Designing a minibinder against the phenylpyruvate tautomerase PptA

The target is phenylpyruvate tautomerase PptA (4-oxalocrotonate tautomerase family) from Geodermatophilales, possibly one domain of the protein.

Target sequence: MPFYTCYTSEDALSADQRAHIAEAITRIHVGHTGAPRGFVRVLFQESAKGDCYTAGEVADFGMIRGVIRAGRSAQTKEALLRDLWELLQTVTGLGDHELLVSVQENPASNAMEGGEVLPEPGQEAQWMARH

Starting binder sequence: SEEEDKRKEAQRELLEKLSLEEVKAILEVMEERAKEYASGEPLSSVLKYPDFSDAASLVMSIFYDAEGDPEAQKKLIEVVREVVAEKEKQQ

Here is the predicted structure of the unmutated complex.
């Protein structure tokens, strides 16, 4: 963990744009948290044309949803959200009412990687020494 | 104290694995973040900073985990400054 998903309508992003977003999300997460790059996963999901709705009407939007370890401050989470918002807005050109970014916290004890439960924030050095 | 000495030694071990340029880069970020935490200003974007290696990011995670404890953050910054000065003398 973390795990980020970027949602758009089909054909909204080129392969180059997806690669750019994936690298930028990785840098954003590492830069705010110090998590190793190898833990940052990014997925892209597209909806078919006409399958995106806002206020009950067909309308395209862009969204980034992240699942991150619990224990980050509100100030750090806001900074993470601001960077994700700026990234998605810049790449897609979508307006303020067509974008959503969010993070969902998950306790480290609720995640497993490498066959082991993840370390709490601040214990990464001890965990890395074992792996 | 013995606990403080152990903490500093562990921090120095992590920092000694980094290049001079990496240690300078994390110091600059730490100093900016410390001012932002103290003022309550929104934290600046990290996209303006260079990519950190896994080792440098681990040091940054220690700093971020000390958020809300300005004395602990200051002590880490002091250790980072000492390591910068030591590495500069070795050039």
């Amino acid at each position: 963990m973390p795990f980020y998903t970027c949602y758009t309508s089909e054909d909204a992003l080129s392969a180059d744009q997806r690669a750019h977003i994936a690298e930028a999300i990785t840098r954003i997460h590492v830069g705010h948290t110090g998590a190793p790059r190898g833990f940052v996963r990014v997925l892209f999901q597209e909806s078919a044309k006409g399958d995106c709705y806002t206020a009950g009407e067909v309308a395209d939007f862009g969204m980034i949803r992240g699942v991150i370890r619990a224990g980050r401050s509100a100030q750090t989470k806001e900074a993470l959200l601001r960077d994700l918002w700026e990234l998605l807005q810049t790449v897609t050109g979508l307006g303020d009412h067509e974008l959503l970014v969010s993070v969902q916290e998950n306790p480290a004890s609720n995640a497993m990687e490498g066959g082991e439960v993840l370390p709490e924030p601040g214990q990464e050095a001890q965990w890395m020494a074992r792996h | 104290s013995e606990e403080e000495d152990k903490r500093k030694e562990a921090q120095r071990e992590l920092l000694e694995k980094l290049s001079l340029e990496e240690v300078k880069a994390i110091l600059e970020v730490m100093e900016e973040r410390a001012k932002e935490y103290a003022s309550g200003e929104p934290l600046s974007s990290v996209l303006k900073y260079p990519d950190f290696s896994d080792a440098a990011s681990l040091v940054m995670s220690i700093f971020y985990d000390a958020e809300g404890d300005p004395e602990a953050q200051k002590k880490l910054i002091e250790v980072v400054r000492e390591v910068v000065a030591e590495k500069e003398k070795q050039q």

None of these binders has been made or tested, so all structures and binding effects are predictions.

The first mutant carries S57A, in the binder's third helix. The old serine has no reliable contacts, because the starting design cannot be placed on the target with confidence. Introduce S57A and what you get is a predicted improvement in binding. The alanine rests against target G34, where a small nonpolar group probably fits better than a hydroxyl, and alanine also favors a helix. This becomes the working design.

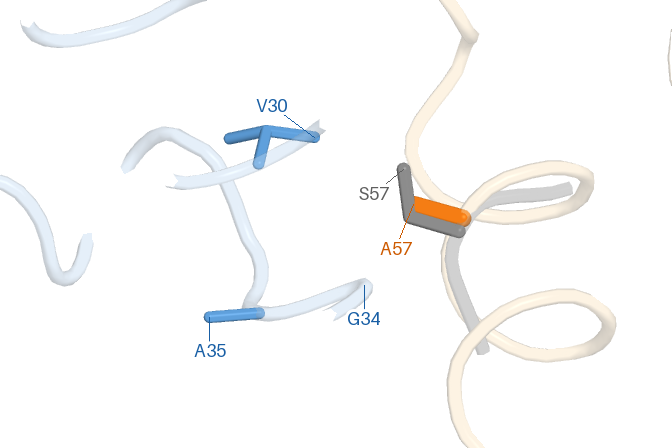
S57A near target V30, G34 and A35, with the old side chain in gray, the new one in orange and target residues in blue. These views use one predicted model apiece and draw its polar contacts as dashes; the text counts only contacts that most of the models share.

One turn along the helix, S61G replaces a serine that lies against target G34. The swap is worth a look, because it improves predicted binding. The glycine only grazes target T33 and G34, so removing the side chain may let the helix settle closer to the target. S61G is kept.

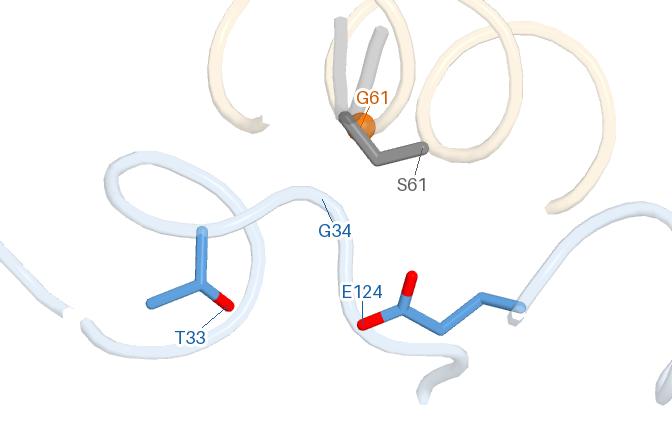
S61G with target T33, G34 and E124.

A57L enlarges the alanine that sits on target G34. With it in place, the binder is expected to bind worse. The leucine reaches target V30 and R37, and binder Y64 gains contact with target G34, but binder L47 and D51 stop leaning on target R27. The extra bulk seems to shift the binder, and A57 stays.

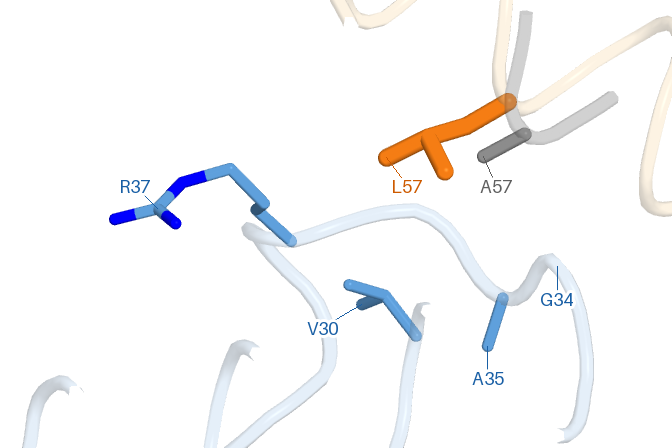
A57L with target V30, G34, A35 and R37.

A57F puts an aromatic ring at the same spot by target G34. This mutant's modelled grip is looser than the working design's. The ring meets target V30 and binder Y64 again reaches target G34, but target R27 loses its contact with binder L47 and its backbone hydrogen bond with binder Y49. Crowding is again the likely cause, and the swap is dropped.

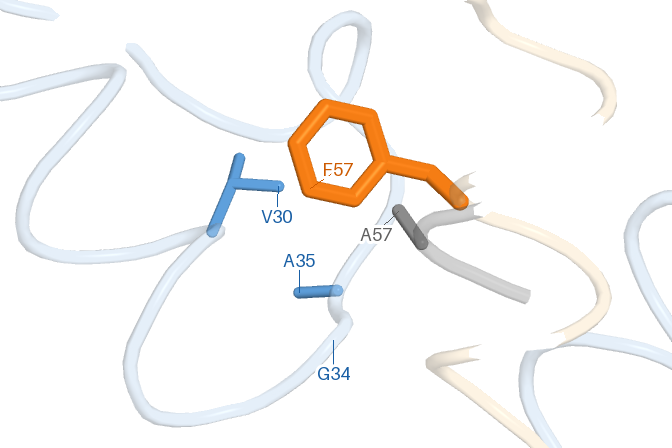
A57F with target V30, G34 and A35.

L47Y changes a binder loop residue that lies against target R27 and I28. In its presence, predicted binding appears greatly enhanced. The tyrosine keeps the same partners, and the gain comes even though binder D51 loses its salt bridge to target R27. A broad ring plausibly covers the arginine's stem and the isoleucine better than leucine does. L47Y joins the working design.

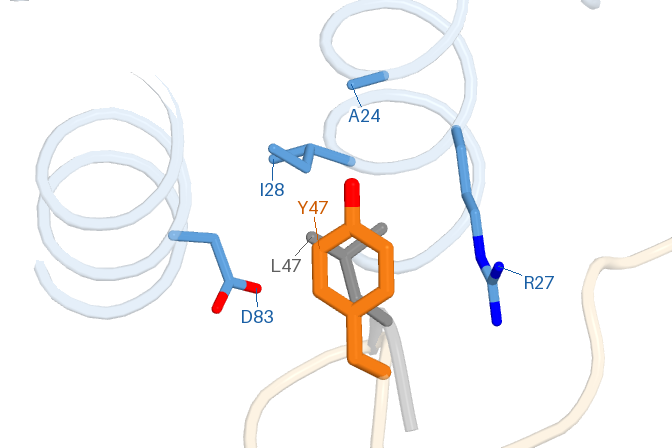
L47Y with target A24, R27, I28 and D83.

Y47E trades that ring, on target R27 and I28, for an acid. With this swap, the binder is predicted to bind far more loosely. The glutamate only brushes target R27. Binder D51 regains its salt bridge there, but that apparently cannot replace the lost nonpolar cover. Y47 stays.

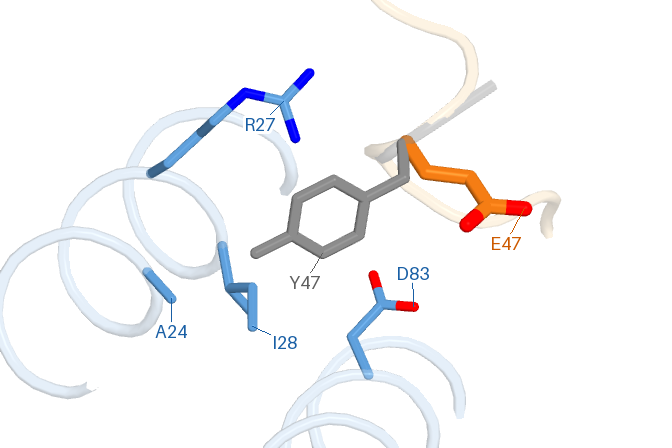
Y47E with target A24, R27, I28 and D83.

Earlier in the same loop, S44H replaces a serine in marginal contact with target H32. Introduce it and the result is a steep decline in computed binding. The histidine makes equally little contact with target H32, so the contacts do not explain the loss. S44 is retained.

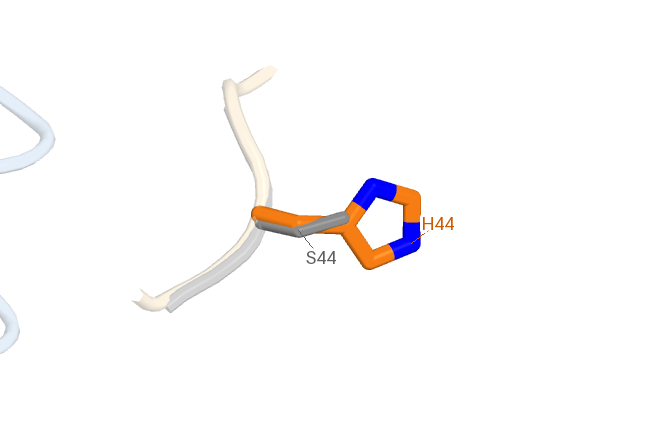
S44H, with no target residue near enough to draw.

E41Y alters a loop residue that has a backbone hydrogen bond with target Q75. The swap is worth a look, because it severely impairs predicted binding. That bond survives with tyrosine, leaving no evident cause at the interface, and the mutant is set aside.

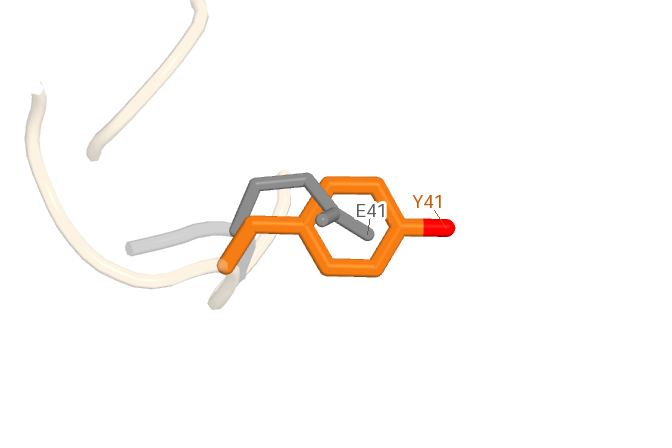
E41Y, with no target residue close enough to show.

S44T adds a methyl group to the serine at the fringe of target H32. With it in place, the binder is expected to bind much worse. The threonine stays at that fringe, while binder Y47, L58 and D65 lose contact with target R27, A125 and P121, respectively. Since histidine also fares badly, the loop may need a small residue here to hold its shape. S44 stays.

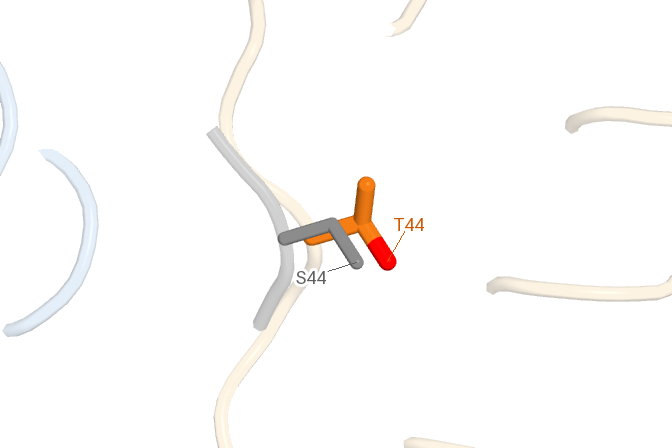
S44T, with no target residue within drawing range.

In the third helix, Y64W replaces a tyrosine that hydrogen bonds to the backbone of target G31 and lies against target H32 and T33. The mutant's modelled grip is far looser than before. Tryptophan covers target H32, T33 and G34 but lacks that hydrogen bond, and binder E36 loses its backbone bond to target Q75. The tyrosine hydroxyl probably helps position the binder, and Y64 is retained.

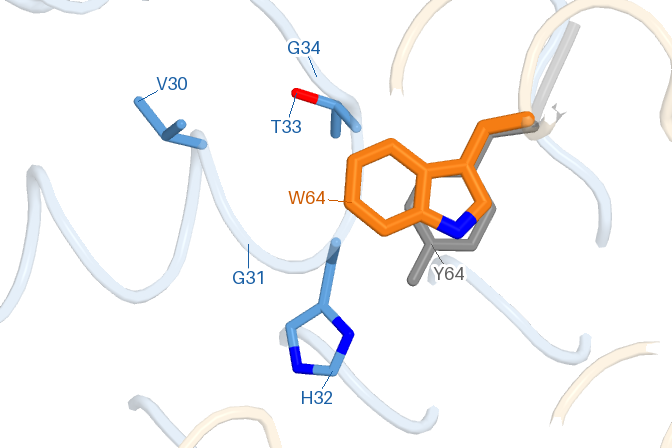
Y64W with target V30, G31, H32, T33 and G34.

D54E lengthens an acid in the same helix that just skims target R37. In its presence, predicted binding appears diminished. The glutamate skims target P36 instead, perhaps placing its charge less well relative to the arginine, though such faint contacts explain little. D54 stays.

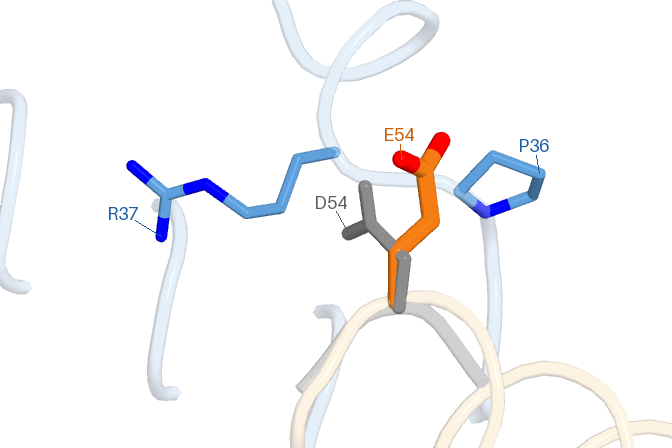
D54E with target P36 and R37.

Y47K puts a positive charge in place of the ring on target R27 and I28. With this swap, the binder is predicted to bind much more loosely. The lysine forms a salt bridge with target E86, and binder D51 forms one with target R27, while binder L58 leaves target A125. As with glutamate, charge pairing seems a poor substitute for nonpolar cover, so Y47 remains.

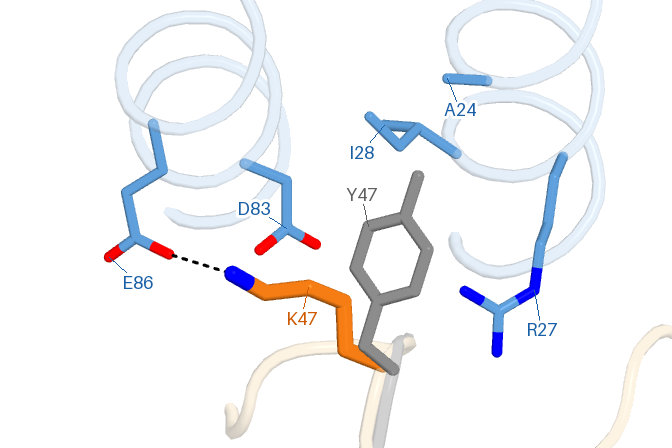
Y47K with target A24, R27, I28, D83 and E86.

D51P replaces a loop aspartate that leans on target R27 and sits near the like charge of target E23. Introduce it and what you get is better computed binding. Proline keeps the contact with target R27, although binder L58 loses target A125. Relief of the charge repulsion is a likely reason, and proline may also stiffen the loop. D51P enters the working design.

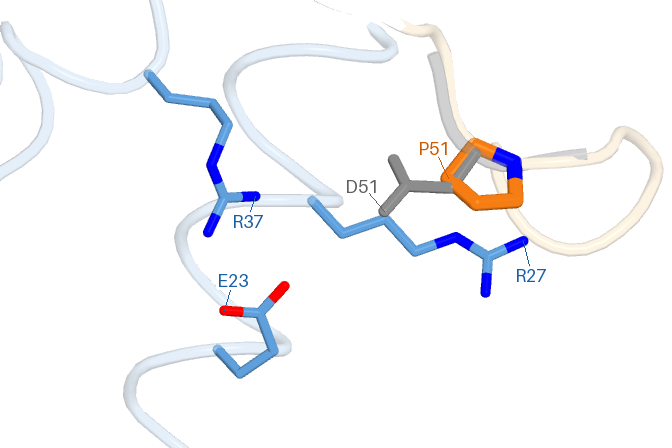
D51P with target E23, R27 and R37.

L43I reshapes a loop leucine that rests on target Q75 and A79. The swap is worth a look, because it leaves predicted binding about where it is. Isoleucine meets the same residues, while binder E67 no longer nestles against target S73. Either nonpolar shape seems acceptable, and the working design keeps L43.

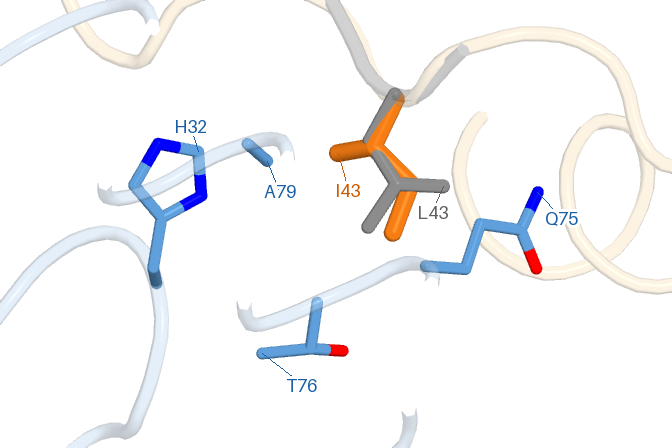
L43I with target H32, Q75, T76 and A79.

E67K reverses the charge of a loop residue that hydrogen bonds to target S73 and T76. With it in place, the binder is expected to bind worse. The lysine still touches target S73 but bonds to the backbone of target G71, and binder D65 gains contact with target G122. The hydroxyls of target S73 and T76 probably pair better with a carboxylate, so E67 stays.

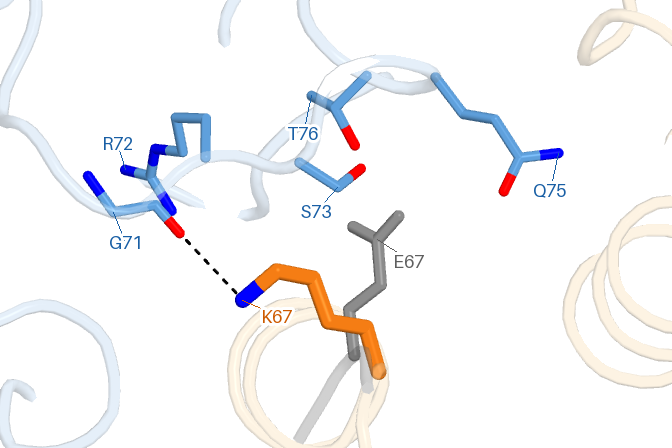
E67K with target G71, R72, S73, Q75 and T76.

A57G removes a methyl group that now only lightly touches target V30 and G34. The mutant's modelled grip is much looser than before. Glycine retains just a faint contact with target G34. Binder R33 gains a hydrogen bond to target H32, but binder D65 loses its bond to the backbone of target G122. Alanine may be just large enough to fill the space while steadying a helix that already holds G61. The swap is dropped.

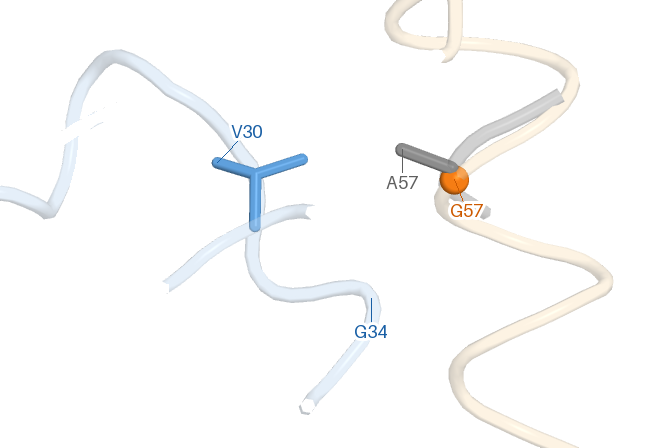
A57G with target V30 and G34.

The best design overall carries L47Y, D51P, S57A and S61G. It is predicted to bind far better than the start, with a confidently modelled interface.

Final binder sequence: SEEEDKRKEAQRELLEKLSLEEVKAILEVMEERAKEYASGEPLSSVYKYPPFSDAAALVMGIFYDAEGDPEAQKKLIEVVREVVAEKEKQQ

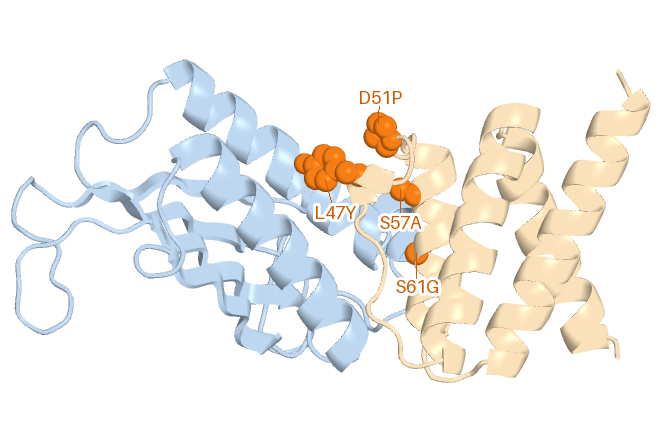
The final complex, with the target in pale blue, the binder in pale orange and the side chains changed from the start as orange spheres.

The predictions favor a binder that covers target R27 through G31 with a largely nonpolar loop, here V46, Y47, P51 and F52, supported by a backbone hydrogen bond from binder Y49 to target R27. Binder position 47 does best with tyrosine and poorly with either charge, and position 51 prefers proline to an acid near target E23. Opposite target G34, the binder's helix needs small residues: glycine at 61 and alanine at 57, where both added bulk and glycine are disfavored. Binder position 64 favors tyrosine, with its bond to target G31, over tryptophan.

Polar contacts complete the modelled interface. Binder E36 and E41 make backbone hydrogen bonds with target Q75, binder S45 and V46 bond to target D83, and binder D65 forms salt bridges with target R69 and R72, although of these binder positions only 41 is varied. The predictions favor glutamate at binder position 67 facing target S73 and T76, accept leucine or isoleucine at 43, and argue for leaving binder E41, S44 and D54 alone, even though their side chains do little visible work at the interface.